# A nanobody against the N-terminal domain protein of an RsbT co-antagonist

Target, a bacterial RsbT co-antagonist protein RsbRD N-terminal domain-containing protein: MRADTFAKLVTLETLVDAEIGHFLEQRAPGMDRFREGIVTRVSDLVDQIDALDAVAAARVYDAIVDFLAELPEDDAGIVEATLRFKRAVDRVVARGMEARDLAQASTWATVLDELLEELADEYHAAVRPGGEVRPREYLRAQFLLERAREAAERILWAADAGAEQEAELRDEMDRLLFAVRSRRLKPTEVDFLIRAPQRLARRWRPSTLSRIGGFVIGQLLRRRSAPRQEPRNP

Starting binder, a 118-residue nanobody: ELQLVESGGGLVQAGGSLTVSCAASGRTSWIAYMGWSRQAPGKERELVAVIFPFGRTAYADTVKGRFTISRDNAKNTLYLQMNSLKPEDTAMYYCAALTFLSSEFDYWGQGTQVTVSG

The site is mostly helical. The binder's CDR1 lies near target E150, R154 and W157, and also reaches D17. CDR2 covers a largely nonpolar patch of target L24, V79, L139 and F143, bordered by acidic E25, D75 and E146. CDR3 meets target V10, W108 and L83 and a series of charged residues, including K86, R87, R147 and E150.

Residues are numbered sequentially along each chain, without an antibody numbering scheme, and every edit is to the binder. All structures and binding effects here are model predictions, not experimental findings. Each trial is compared with the baseline, the best design up to that point.

## Trial 1: R56->I

The R56->I variant is predicted to bind the target far more tightly than the starting design. In CDR2, the arginine rests against target G21, E25 and L139 and forms a salt bridge with E25. Isoleucine gives up the bridge, keeps G21 and L139, and adds L24 and F143. Binder F100 also gains packing against target V10, W108 and R154. A branched hydrocarbon probably suits this nonpolar patch better than a charge that is costly to remove from water. The edit enters the baseline.

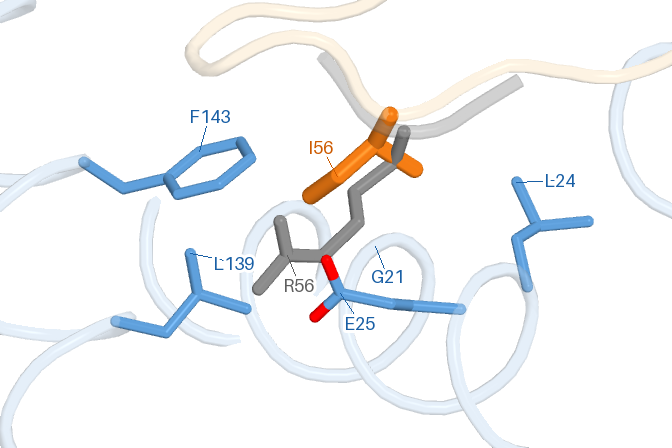
R56->I beside target G21, L24, E25, L139 and F143, with the old side chain gray, the new one orange and target residues blue. The close-ups each come from a single predicted structure, whose polar contacts are dashed; the text counts only contacts that most of the models share.

## Trial 2: W30->S

When W30->S is introduced into the baseline, predicted binding improves. The CDR1 tryptophan lies against target W157, whereas serine only grazes E150, and binder I56 loses its contact with target F143. These losses do not explain the gain, though a small polar residue may be easier to accommodate beside a charged surface. The edit is carried forward.

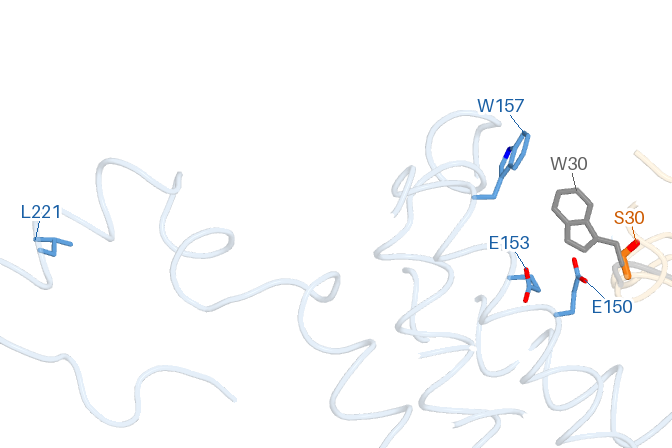
W30->S with target E150, E153, W157 and L221.

## Trial 3: F54->W

The model estimates that F54->W diminishes binding. This CDR2 phenylalanine contacts target Q142, F143 and E146. Tryptophan retains Q142 and E146 but trades F143 for L177 and R181. The larger ring appears to fit less well against F143, and its new neighbours do not seem to compensate. The baseline keeps F54.

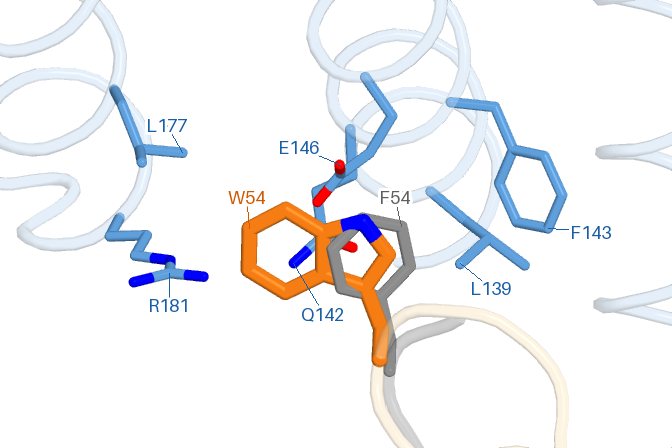
F54->W among target Q142, F143, E146, L177 and R181.

## Trial 4: F54->G

For binding to the target, F54->G is predicted to be detrimental. Removing the ring removes its packing against target Q142, F143 and E146, leaving a marginal contact with Q142. Binder F52 exchanges target I20 for F143, and binder R27 gains target W157. Position 54 apparently needs a side chain to cover this helix, and F54 again stays.

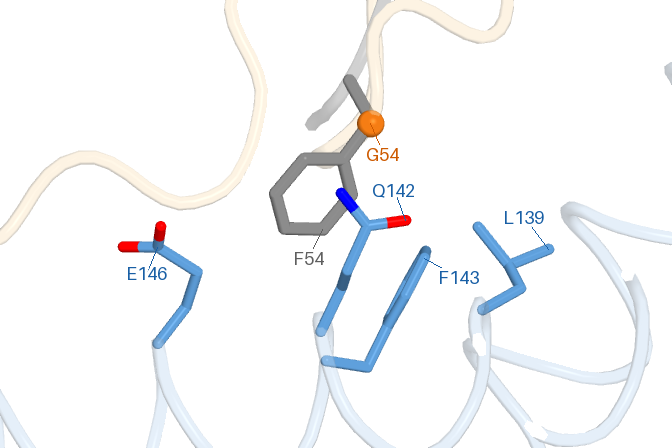
F54->G facing target L139, Q142, F143 and E146.

## Trial 5: L98->R

Computed affinity after L98->R stands far below that of the baseline. The CDR3 leucine only brushes target L83, but arginine presses against target K86, bringing two positive charges together. Repulsion is the likely penalty. Binder Y59 also loses its backbone hydrogen bond to target D75, and binder L101 its contact with target V10, although I56 regains target F143. L98 is retained.

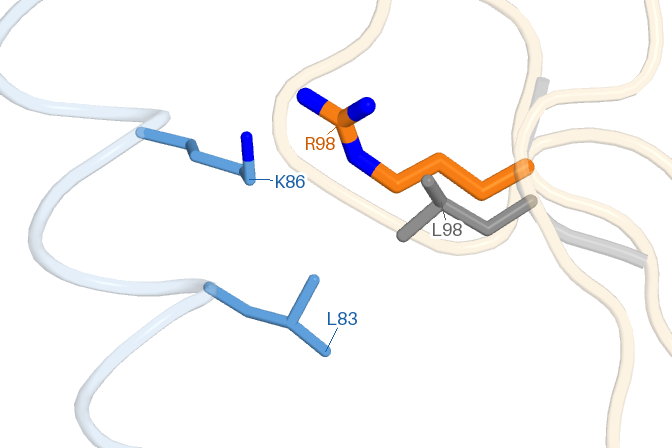
L98->R near target L83 and K86.

## Trial 6: L101->F

The L101->F variant is expected to bind the target more tightly than the baseline. Leucine at this CDR3 position touches target V10 and W108. Phenylalanine keeps both and extends to R147, E150, A151 and R154, suggesting that its broad ring fills space that leucine leaves open. Even charged residues offer hydrocarbon stems for such packing.

In CDR1, binder R27 gains a salt bridge to target E150 and contact with W157, while binder S30 gains a hydrogen bond to the same glutamate. Binder F52 loses target I20. F101 joins I56 and S30 in the baseline.

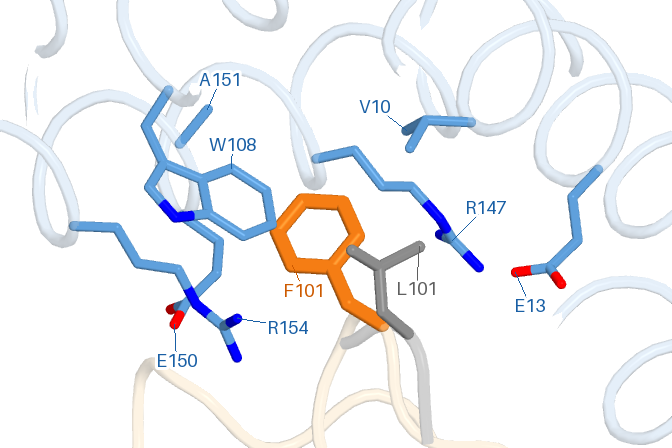
L101->F among target V10, W108, R147, E150, A151 and R154.

## Trial 7: F52->W

With F52->W introduced, modelled binding is essentially unchanged. The CDR2 phenylalanine sits on target L24 and V79. Tryptophan adds I20, G21, T82 and F143, plus a hydrogen bond to the backbone of target D17. Binder R27, however, loses its salt bridge to target E150. That loss, or the cost of fitting a larger ring, may offset the added contacts. The edit is not adopted.

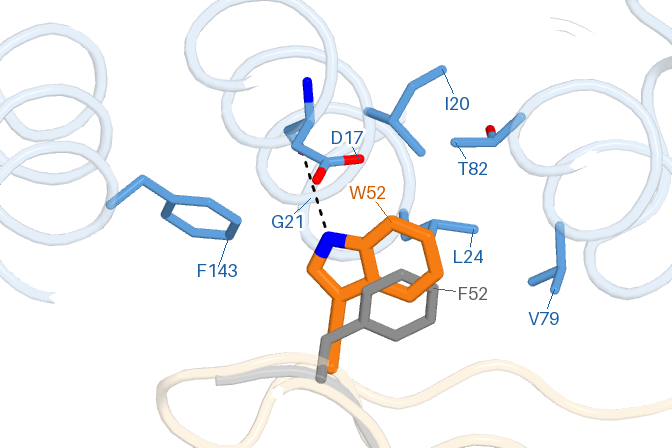
F52->W with target D17, I20, G21, L24, V79, T82 and F143.

## Trial 8: Y59->I

By the model's estimate, Y59->I makes little difference to binding. This CDR2 residue hydrogen-bonds to target D75 through its backbone, and isoleucine preserves that bond, which probably explains the tolerance. Binder Y33 gains contact with target K86 without evident benefit. The baseline keeps Y59.

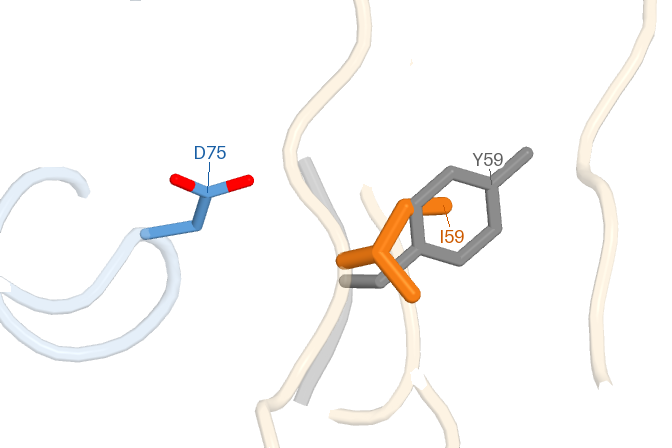
Y59->I beside target D75.

## Trial 9: F54->L

For predicted binding, F54->L is about neutral. Leucine loses the ring's contact with target L139 but holds Q142, F143 and E146. Nearby, binder F52 gains target I20, and binder I56 gains target F143. Unlike tryptophan and glycine, leucine stays against F143, so a nonpolar side chain of suitable size seems to matter more than aromaticity. F54 remains.

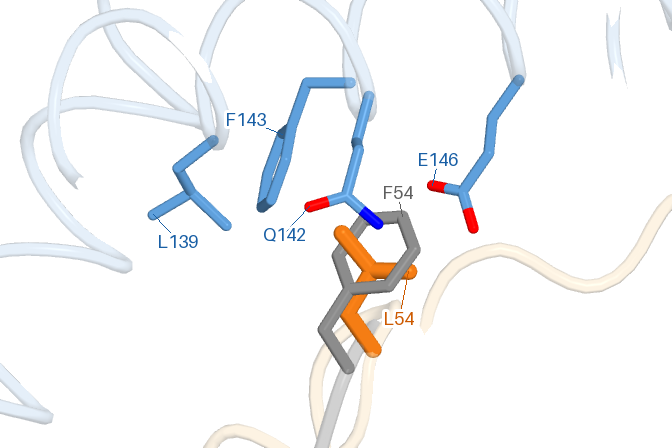
F54->L against target L139, Q142, F143 and E146.

## Trial 10: S30->G

Predicted affinity after S30->G stands roughly level with that of the baseline. Serine's hydrogen bond to target E150 gives way to a glancing contact, and binder F101 loses target A151. The bond thus seems to contribute little, and the earlier gain at position 30 may owe more to removing tryptophan than to adding a hydroxyl. S30 stays.

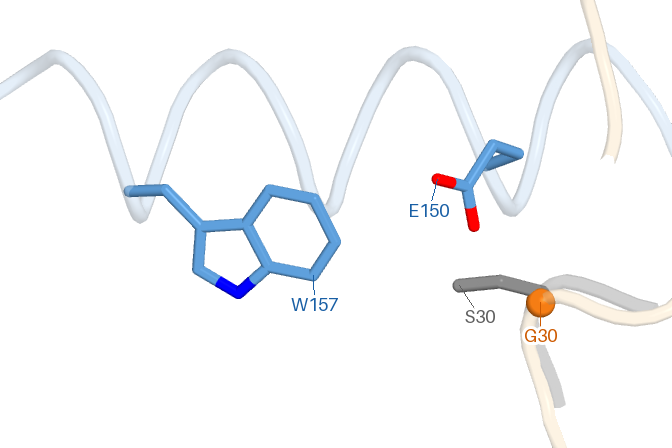
S30->G near target E150 and W157.

## Trial 11: F52->M

The F52->M variant is expected to bind about as well as the baseline. Methionine contacts target G21 and F143 in place of L24 and V79. Binder I56 gains target F143, while binder V50 loses target V79. Together with the tryptophan result, this suggests that the patch accepts several arrangements of sizeable nonpolar groups. F52 is retained.

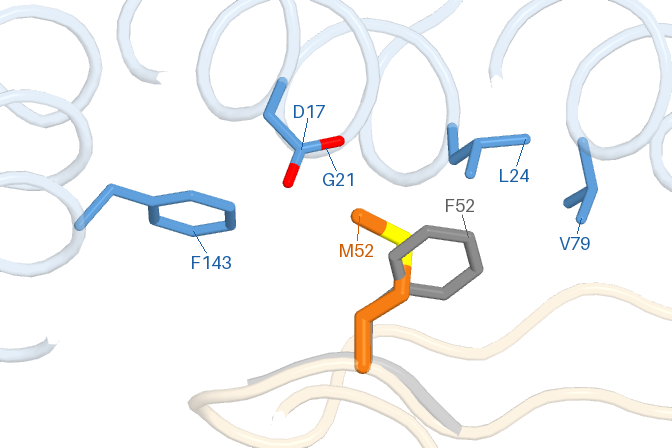
F52->M with target D17, G21, L24, V79 and F143.

## Trial 12: S103->W

When S103->W is introduced into the baseline, computed binding weakens. The CDR3 serine fits against target K86 and R87 and hydrogen-bonds to D90. Tryptophan instead lies against target F6, D90 and V93, without that bond. Binder P53 loses target E146, and binder Y59 loses its backbone bond to target D75, hinting that the bulky ring shifts the wider interface. The edit is set aside.

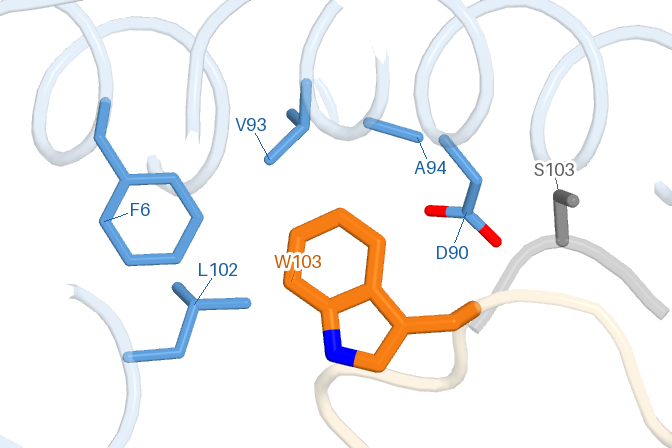
S103->W near target F6, D90 and V93, with the old binder superimposed on the new pose.

## Trial 13: S102->G

The model estimates that S102->G leaves binding much as it is. Serine and glycine alike make only faint contact with target K86, so this CDR3 side chain appears to contribute little to recognition. The baseline keeps S102.

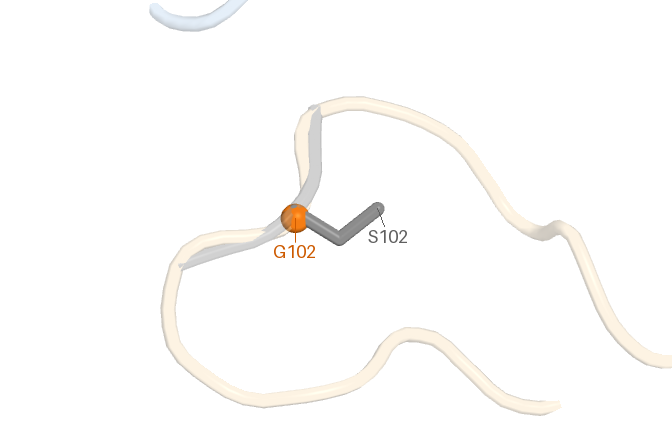
S102->G, with no target residue close enough to be drawn.

## Trial 14: S103->R

For binding to the target, S103->R is predicted to be strongly detrimental. Arginine loses serine's packing against target K86 and R87 and its hydrogen bond to D90, which it now scarcely reaches. Binder R27 loses its salt bridge to target E150, although binder F52 and L98 gain target I20 and K86, respectively. A long cation is probably ill suited beside two basic residues, even with an aspartate nearby. S103 stays.

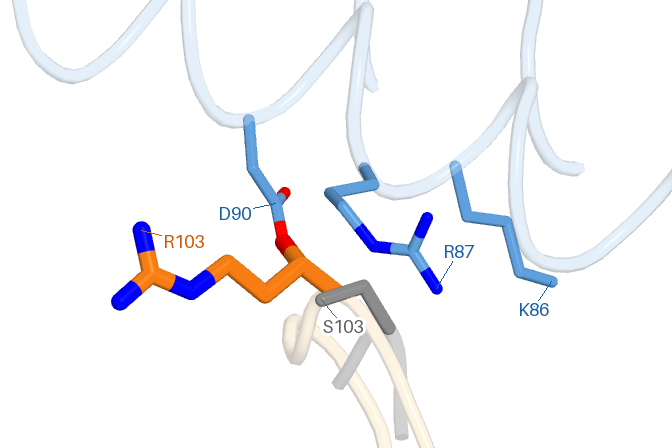
S103->R beside target K86, R87 and D90.

## Trial 15: R27->K

Modelled affinity after R27->K is about level with that of the baseline. The binder's CDR1 arginine forms a salt bridge with target E150 and rests on W157, whereas lysine makes no persistent target contact. These interactions seem dispensable, perhaps because water competes well for the charged groups. The edit is not carried forward.

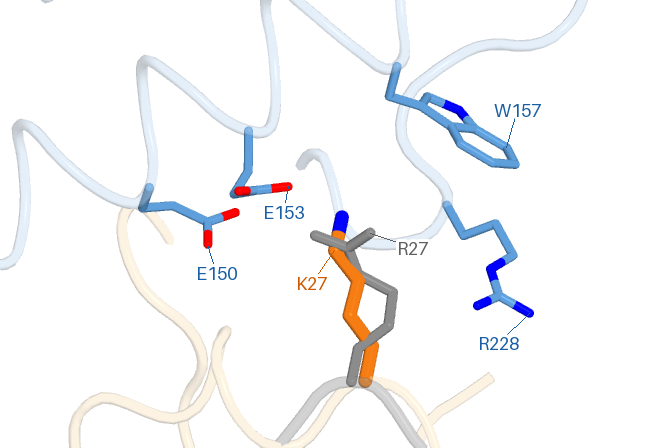
Binder R27->K with target E150, E153, W157 and R228.

## Trial 16: A58->Y

The A58->Y variant is predicted to bind far less tightly than the baseline. The CDR2 alanine nestles against target L24 and D75. With tyrosine, the model cannot place the binder reliably, so the new contacts are unknown. Crowding in a space suited to a methyl group is plausible but unconfirmed. A58 remains.

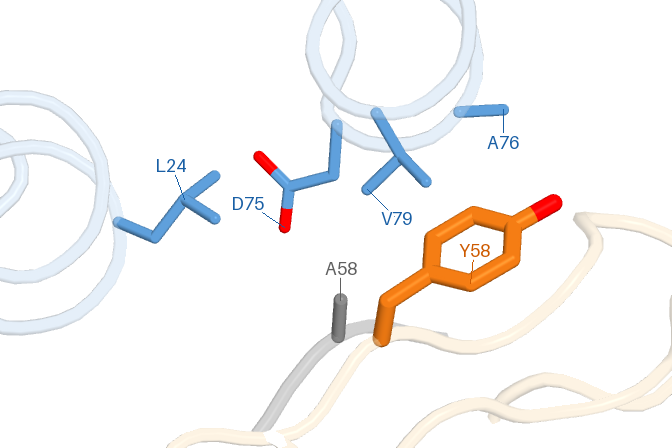
A58->Y with target L24, D75, A76 and V79.

## Trial 17: S103->Q

Introducing S103->Q weakens predicted binding. Glutamine still contacts target K86, R87 and D90, but lacks serine's hydrogen bond to D90. Binder S30 also loses its bond to target E150. All three replacements at position 103 forfeit the D90 bond, suggesting that serine's short reach and hydroxyl geometry matter more than polarity alone. The baseline is unchanged.

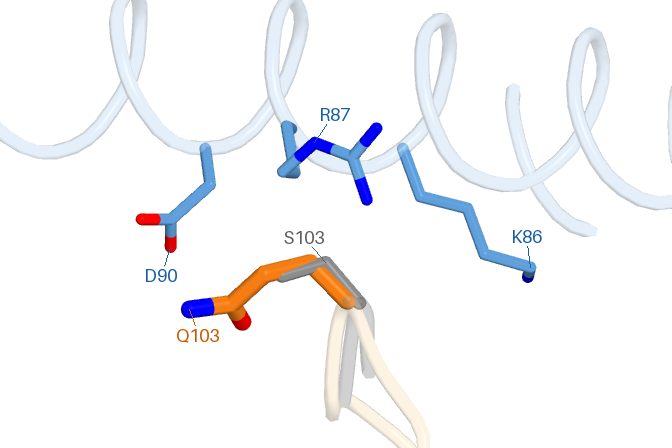
S103->Q against target K86, R87 and D90.

## The best design and what the target favors

The best design carries R56->I, W30->S and L101->F. It is predicted to bind far better than the start, and its interface is modelled with confidence.

Final sequence: ELQLVESGGGLVQAGGSLTVSCAASGRTSSIAYMGWSRQAPGKERELVAVIFPFGITAYADTVKGRFTISRDNAKNTLYLQMNSLKPEDTAMYYCAALTFFSSEFDYWGQGTQVTVSG

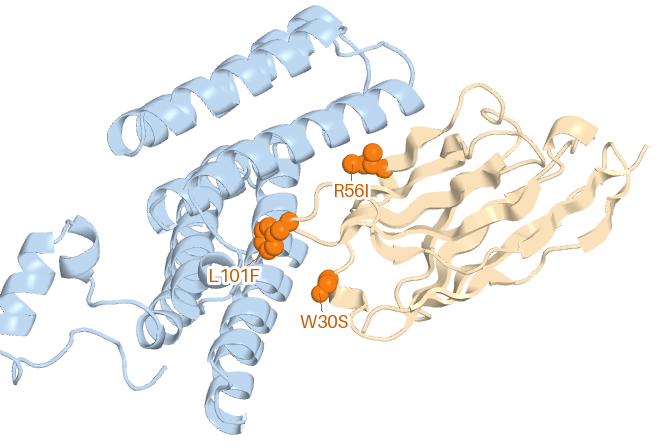
The whole final complex, with the target pale blue, the binder pale orange and side chains that differ from the start as orange spheres.

The predictions favor nonpolar packing in two regions. In CDR2, they prefer isoleucine to arginine at 56, against target L24 and L139, and phenylalanine or leucine at 54, against target F143. Position 52 accepts phenylalanine, tryptophan or methionine. In CDR3, they prefer phenylalanine at 101, spanning target V10, W108 and the helix from R147 to R154.

Around these contacts, small binder residues are favored: serine at 103 for its bond to target D90, alanine at 58, and serine or glycine at 30. Binder positions 27, 59 and 102 each tolerate the one replacement tried. The predictions argue against tryptophan at 30, 54 or 103, glycine at 54 and glutamine at 103. They argue most strongly against tyrosine at 58 and against arginine at 98 or 103, where the binder faces the positive surface around target K86.